Q: The target is a thioredoxin family protein from Segatella copri: MKKLDSLDQAGALKPAQVQTALKKVYNESIDSMAQIDEALAKAKKNGKFVICQVGGNWCPWCLKFADFVEKNAAVNKMVNDNFEYIHVNYNRRKTAGDAAVKKAEQLMKRLNNPQRFGFPVFVVLDETGKVLHIQDSSFLEEGKGYNEEKVLRFLKSWTPQAIKG

The starting design is a 76-residue minibinder: QSEDEYEEEFFYEIFMEELEEVLEELEEDGEDAEEILKAISDEDLEMLFEAYLDGKFSDDRILEEIIRKIYEKKRQ

Predicted starting complex, target first:
């Protein structure tokens, strides 16, 4: 699509310079089902649960949440102390082919169809892979970002200690 | 200050990649992507980008539908 290059030049031209923490954190080249299996193994070994942030690099709210976790000290600590936190890529493109579409459907089914809430959506798994909770990210928002107290309340409610007691 | 401008540039690059993917899908559906692209004004792009930032395009069919409506309206 050569014509999109001219639109990019017309609208997006700016010198590369100041770095911020925003990153494309989703790995589009790995098998998301295997990614979850690996996270579950680590969670079981370390006494943690798994949080799957389901979304993609196409999703501005997804990348902003990942940045929020990285920059907010209290949230970062809560996540790292209690969870294997992974960014689970959901491939929504029909141009990816039939095999990729079927894998995306299997992934959504495994996670109890979290896409019904939009993206990002957070799926909490215990160490055996059981879906404990699916969190709609809209309840965690404040303005054009996320609210620390709301995010911490969500996380505290689903730690291994909170569940097992 | 420049953090907001960097954030907009970062997401604008991703938005342009998403727009390219949608146009590619429209071509596979038999649409003329070059004619559609010509119909998209700078004002249309700004509106699309703001909607993208607000998360209104989480479903790629919505972006596709808006682009089709822009093209239909301007062709008539």
């Amino acid at each position: 699509m050569k014509k999109l290059d001219s639109l990019d030049q017309a609208g997006a031209l700016k010198p590369a310079q100041v770095q911020t923490a925003l990153k494309k954190v989703y790995n589009e080249s790995i098998d998301s089902m295997a990614q979850i299996d690996e996270a579950l193994a680590k969670a079981k070994k370390n006494g943690k649960f798994v949080i799957c942030q389901v979304g993609g690099n196409w999703c501005p709210w997804c990348l902003k949440f990942a940045d929020f976790v990285e920059k907010n000290a209290a949230v970062n600590k809560m996540v790292n102390d209690n969870f294997e936190y992974i960014h689970v890529n959901y491939n929504r493109r029909k141009t990816a082919g039939d095999a990729a579409v079927k894998k995306a459907e299997q992934l959504m089914k495994r996670l109890n169809n979290p896409q019904r809430f939009g993206f990002p959506v957070f799926v909490v798994l215990d160490e055996t892979g059981k879906v404990l909770h699916i969190q709609d990210s809209s309840f965690l928002e404040e303005g054009k970002g996320y609210n620390e107290e709301k995010v911490l309340r969500f996380l505290k409610s689903w730690t291994p200690q909170a569940i097992k007691g | 200050q420049s953090e907001d401008e960097y954030e907009e540039e970062f997401f604008y690059e991703i938005f342009m990649e998403e727009l390219e993917e949608v146009l590619e899908e429209l071509e596979e559906d038999g649409e003329d992507a070059e004619e559609i692209l010509k119909a998209i004004s700078d004002e249309d792009l700004e509106m699309l980008f703001e909607a993208y930032l607000d998360g209104k395009f989480s479903d790629d069919r919505i972006l596709e539908e808006i682009i089709r409506k822009i093209y239909e309206k301007k062709r008539q």

Where do they meet?

A: The binder's first helix lies along target Leu22, Lys24, Trp58 and Leu63, reaching a basic loop at Arg92, Arg93 and Lys94. Helices 3 and 4 and their connecting loop add contacts. All structures and binding outcomes here are predicted, not measured.

Q: Binder Glu9, in helix 1, has no steady target contact. What does Glu9Ala do to affinity?

A: Predicted affinity is about the same. Alanine meets target Pro15 and binder Tyr6 reaches target Val18, to no evident benefit. The start remains the incumbent, the design to beat.

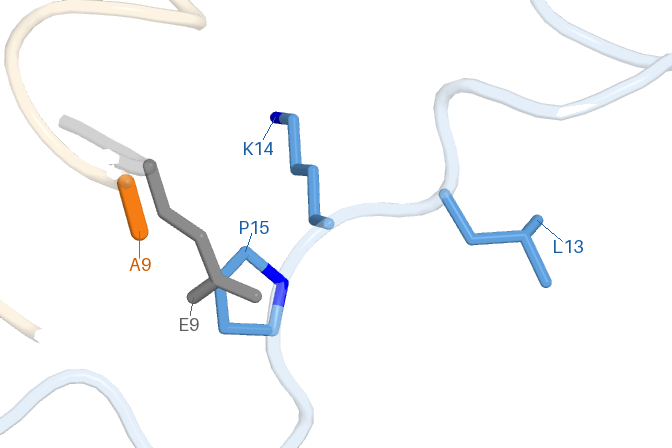
Glu9Ala near target Leu13, Lys14 and Pro15, with the old side chain gray, the new orange and the target blue. Each close-up shows one of several predicted models, with close polar atoms joined by dashes; the discussion ignores those that don't recur across predictions.

Q: Binder Phe10 rests against target Leu22, Lys23 and Leu63, while Asp60, in helix 4, touches target Arg92 and pairs with Arg93. Does Phe10Val with Asp60Val make a stronger partner?

A: No, a far weaker one is predicted, with no reliable placement on the target. Losing the ring, the salt bridge or both could be responsible.

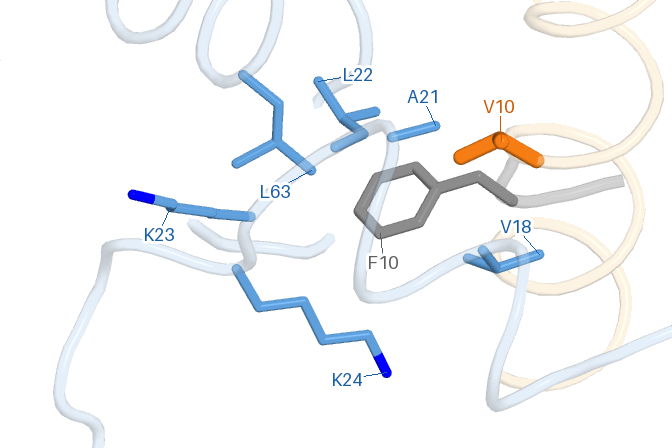
Phe10Val near target Leu22, Lys23 and Leu63.

Q: Would Phe10Leu disrupt binding alongside Glu64Tyr, at a helix 4 position that grazes target Lys94?

A: Yes, modelled binding suffers. Leucine keeps only target Leu22, suggesting it cannot span the ring's patch. The tyrosine finds no steady partner, and binder Asp29 loses its salt bridge to target Lys94.

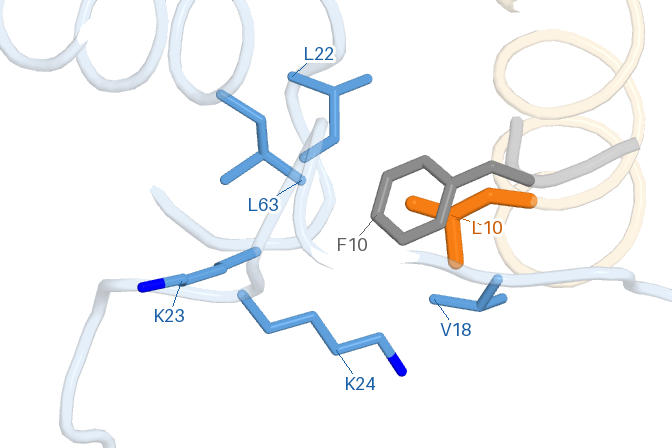
Phe10Leu near target Leu22, Lys23 and Leu63.

Q: Binder Met16, in helix 1, makes no lasting target contact. Is the Met16Ile variant less sticky?

A: No, about equally sticky in the prediction. Isoleucine also stays unengaged, which probably explains the tolerance.

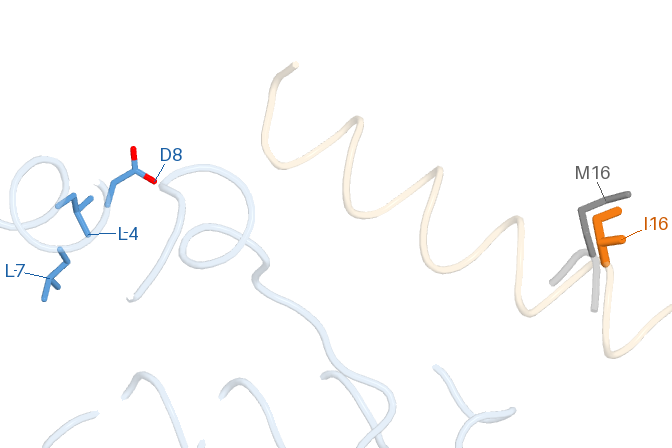
Met16Ile with target Leu4, Leu7 and Asp8.

Q: Binder Glu7, like Phe10, touches target Leu22. Is Glu7His with Phe10Leu harmful or helpful?

A: Very harmful, by prediction. Both new residues touch Leu22, but position 10 again loses target Lys23 and Leu63. The histidine's share of the damage cannot be separated out.

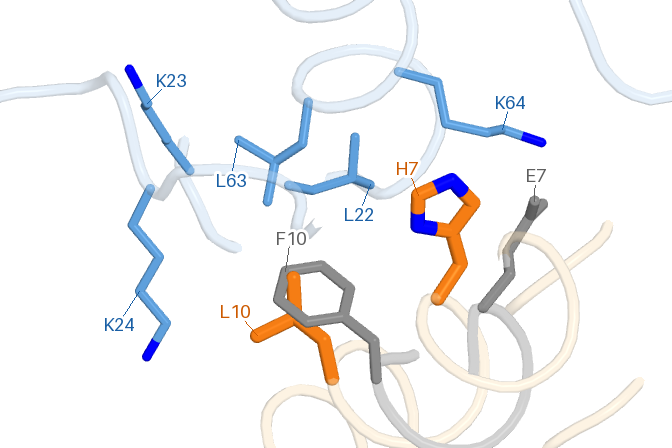
Glu7His and Phe10Leu near target Leu22, Lys23 and Leu63.

Q: Binder Leu53, in helix 3, brushes target Pro60 and Trp61, as binder Glu64 does target Lys94. What do Leu53Tyr and Glu64Lys do to affinity?

A: They reduce predicted affinity. Tyrosine only skims the surface, and lysine has no steady contact, perhaps being repelled by the basic loop. Binder Asp54 gains a backbone hydrogen bond to target Trp61, while binder Phe57 loses one to target Arg92.

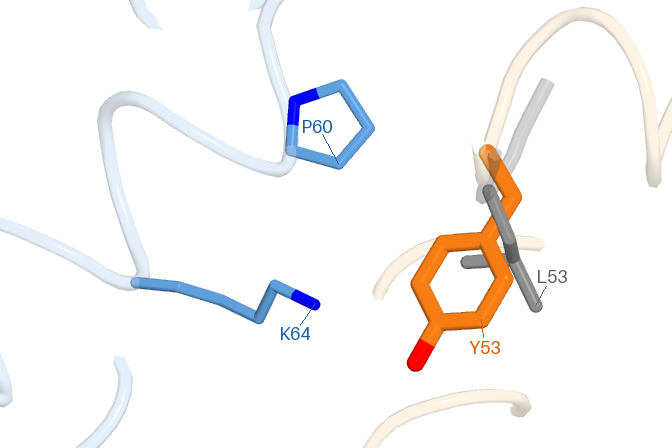
Leu53Tyr near target Pro60 and Lys64.

Q: Gly55, in the binder's loop, just reaches target Trp61. Does Gly55Pro make a stronger partner than the incumbent?

A: No, an equivalent one is expected. Proline settles against Trp61 and binder Ser58 bonds to the backbone of target Phe119, but binder Phe57 loses its bond to target Arg92, possibly cancelling the gains.

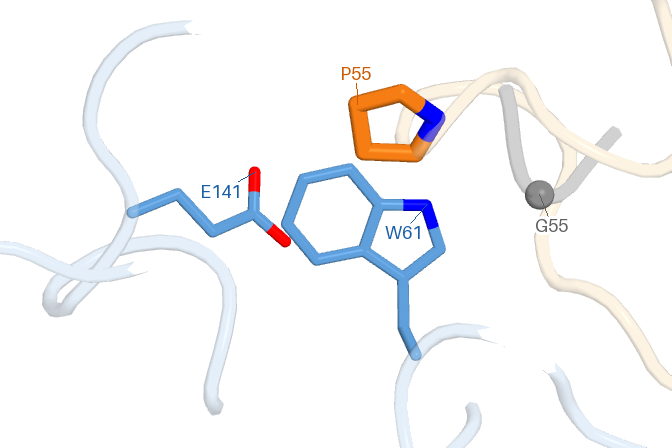
Gly55Pro near target Trp61 and Glu141.

Q: Binder Glu3 grazes target Thr20. Tyr52, in helix 3, lies against target Pro60 and hydrogen-bonds to the Trp58 backbone. Would Glu3Met with Tyr52Thr disrupt binding?

A: Yes, computed binding weakens. Methionine engages nothing steadily, threonine keeps Pro60 without the hydrogen bond, and the binder shifts. The large ring may help seat it, though neither change is isolated.

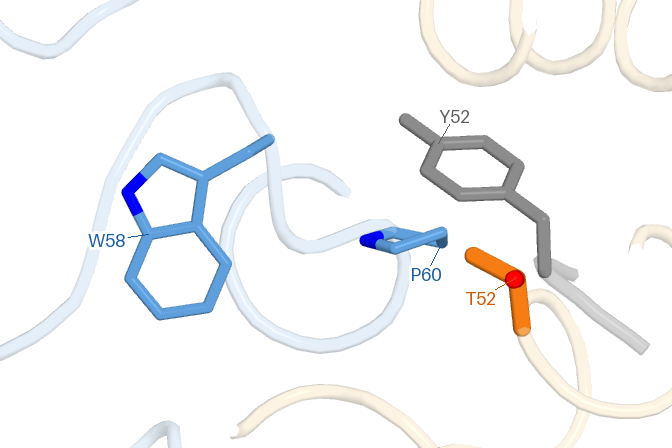
Tyr52Thr near target Trp58 and Pro60.

Q: Binder Tyr6, early in helix 1, touches target Thr20, and binder Asp60 meets target Arg92 and Arg93. With Tyr6Leu and Asp60Leu, is the binder less sticky?

A: No, it is predicted to be stickier, and this variant becomes the incumbent. Leu6 meets target Val18, while Leu60 lies against Arg92. Nonpolar packing may outweigh the salt bridges to Arg93 lost from binder positions 25 and 60, but neither change can take sole credit.

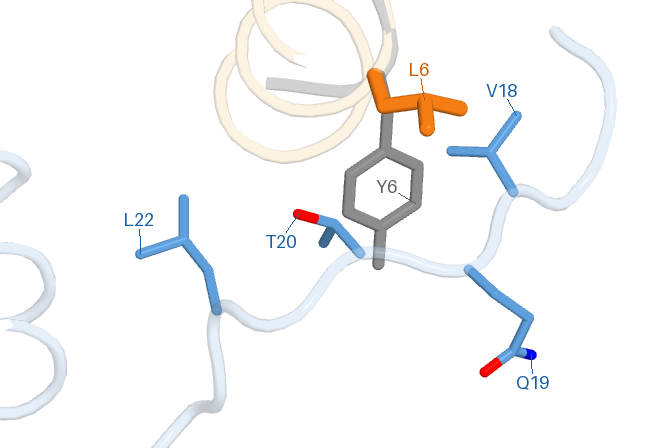
Tyr6Leu near target Val18, Thr20 and Leu22.

Q: Binder Asp54 and Phe57 now lightly touch target Trp61 and Arg92, respectively. Is Asp54Met with Phe57Tyr harmful or helpful?

A: Harmful, according to the model. The Met54 backbone bonds to Trp61, Tyr57 has no stable contact, and binder Glu25 loses a hydrogen bond to the backbone of target Lys94. New packing also appears on target Leu4 and Leu7, so the contacts give no clear explanation.

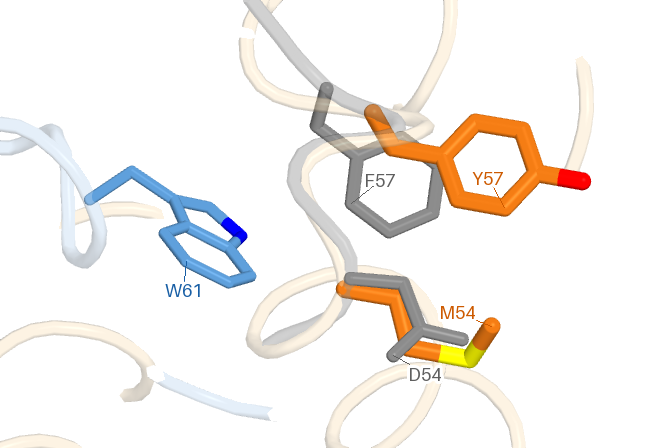
Asp54Met and Phe57Tyr with target Trp61.

Q: Binder Val22, in helix 1, has no steady target partner. What does Val22Thr do to affinity?

A: It raises predicted affinity and joins the incumbent. Threonine is similar in size but adds a hydroxyl, and it hydrogen-bonds to target Arg93. That arginine also gains a backbone hydrogen bond from binder Glu18 and a salt bridge from binder Glu25. This polar network seems to outweigh contacts lost at target Trp58 and Lys94.

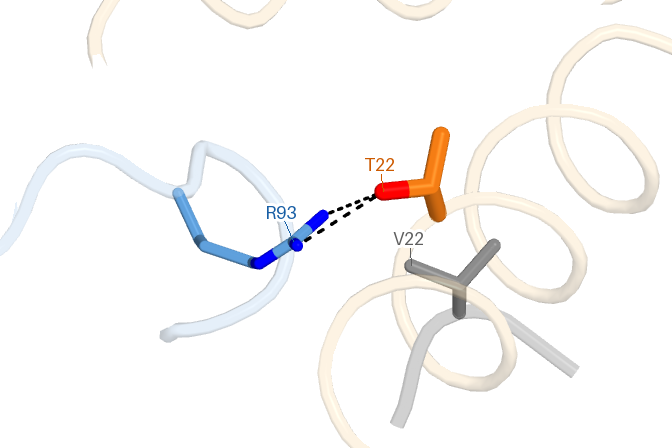
Val22Thr beside target Arg93.

Q: Binder Glu7 touches target Leu22, while binder Glu18 rests on target Trp58 and pairs with Arg92 and Arg93. Does Glu7Leu with Glu18Pro make a stronger partner?

A: No, a much weaker one is predicted, and no trustworthy pose emerges. Proline removes a central charge and probably distorts helix 1, although Glu7Leu may contribute.

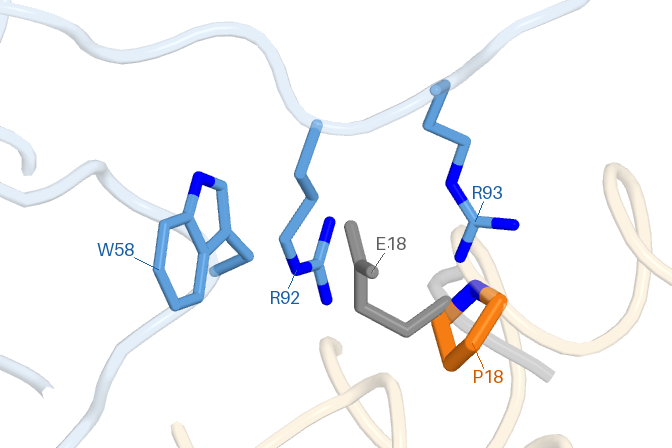
Glu18Pro laid onto the earlier design's pose, near target Trp58, Arg92 and Arg93.

Q: Binder Glu34, in helix 2, sits away from the target. Would Glu34Gln disrupt binding?

A: No, modelled binding looks undisturbed. Glutamine makes no contact either, so this charge seems dispensable.

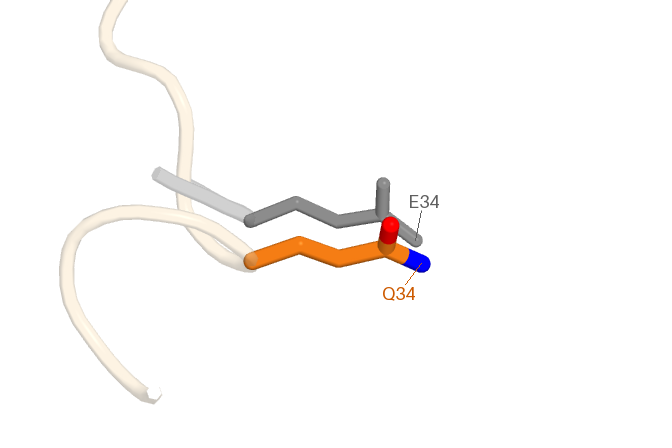
Glu34Gln, with no target residue close enough to draw.

Q: Binder Tyr12 and Glu13, in helix 1, lack steady target contacts. Do Tyr12Arg and Glu13Gln make the binder less sticky?

A: No, it is computed to be about as sticky. Neither new residue engages the target, and binder Leu6 leaves target Val18 without apparent cost.

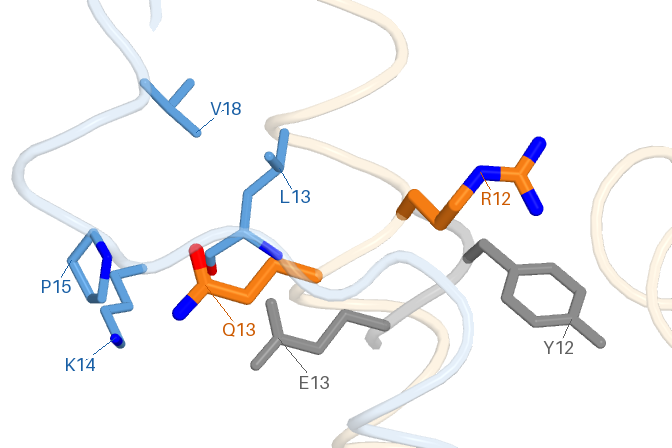
Tyr12Arg and Glu13Gln with target Leu13, Lys14, Pro15 and Val18.

Q: Binder Glu9 now grazes target Val18, and binder Tyr52 still holds target Trp58 and Pro60. Is Glu9Ala with Tyr52Phe harmful or helpful?

A: Neither, the prediction suggests. Alanine has no steady contact, and phenylalanine keeps Pro60 while losing the hydrogen bond to Trp58. Beside the threonine variant, this hints that the ring matters more than its hydroxyl.

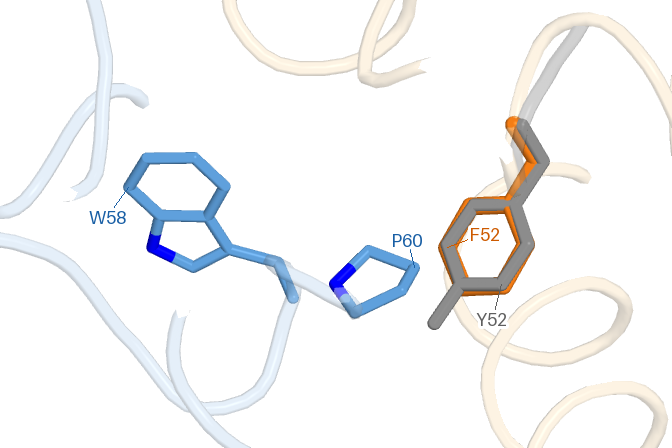
Tyr52Phe near target Trp58 and Pro60.

Q: Binder Phe11 nestles among target Leu22, Pro60, Leu63 and Lys64, and binder Ile14 lies against target Lys24. What do Phe11Trp and Ile14Lys do to affinity?

A: They sharply reduce predicted affinity. Tryptophan trades target Lys64 for Cys59, the new lysine sits near Lys24, and binder Phe10 loses target Leu22 and Lys23. Extra bulk and charge repulsion are both plausible causes.

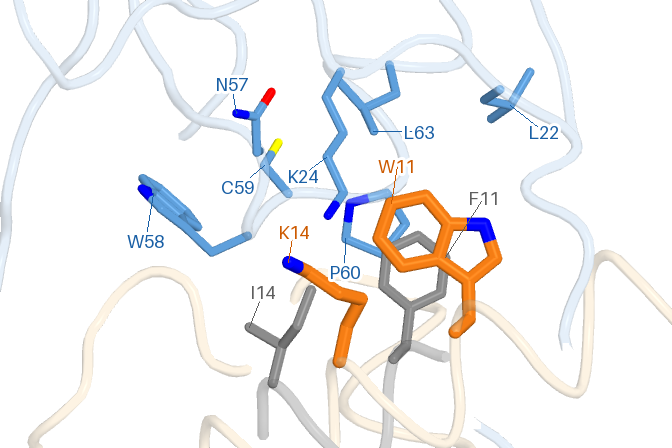
Phe11Trp and Ile14Lys near target Leu22, Lys24, Cys59, Pro60 and Leu63.

Q: At that unengaged binder position 13, does Glu13Gln alone make a stronger partner?

A: No, an equivalent one is predicted. Glutamine also stays clear of the target, consistent with its neutral showing alongside Tyr12Arg.

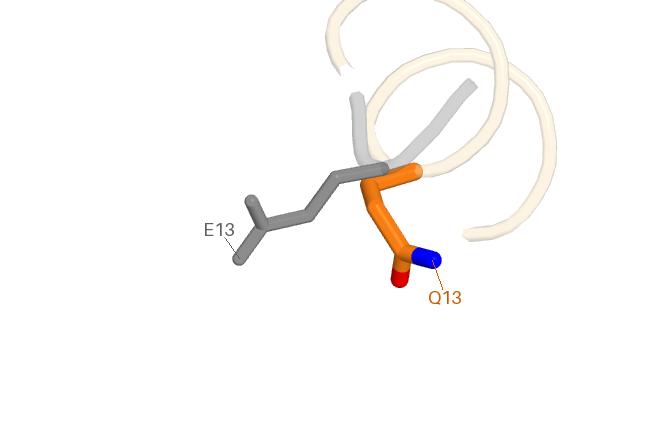
Glu13Gln, with no target residue near enough to show.

Q: Would Leu53Ile disrupt binding, given that the leucine only brushes target Pro60 and Trp61?

A: Yes, predicted binding weakens. The same faint contacts remain, so they do not explain it, but the binder shifts. Isoleucine branches closer to the backbone and might alter how helix 3 sits.

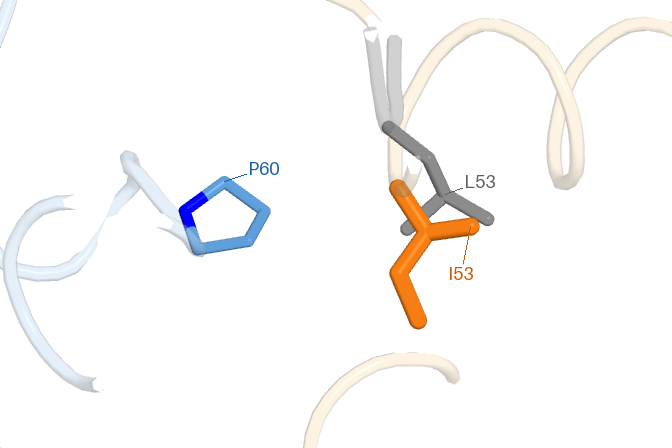
Leu53Ile beside target Pro60.

Q: Which design is best overall?

A: The one carrying Tyr6Leu, Val22Thr and Asp60Leu, which has a confidently modelled interface and is predicted to bind far better than the start: QSEDELEEEFFYEIFMEELEETLEELEEDGEDAEEILKAISDEDLEMLFEAYLDGKFSDLRILEEIIRKIYEKKRQ

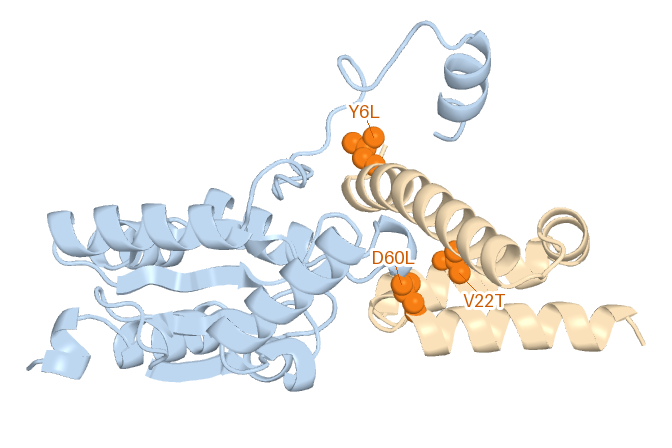
The final complex, with the target pale blue, the binder pale orange and the changed side chains as orange spheres.

Q: What does this target want from a binder?

A: The predictions favor phenylalanines at binder positions 10 and 11 against target Leu22 and Leu63, and an aromatic ring at 52 over target Pro60. Target Lys24 is matched by the binder's nonpolar Ile14 and acidic Glu17. For the target's basic loop, they favor acidic binder residues at 18, 21, 25 and 29, with threonine at 22 bonding to target Arg93. Leucines at binder positions 6 and 60 are favored as a pair.

They disfavor isoleucine at 53. Judging from combined changes only, they also disfavor smaller side chains at 10 or 52, tryptophan at 11 with lysine at 14, and proline at 18.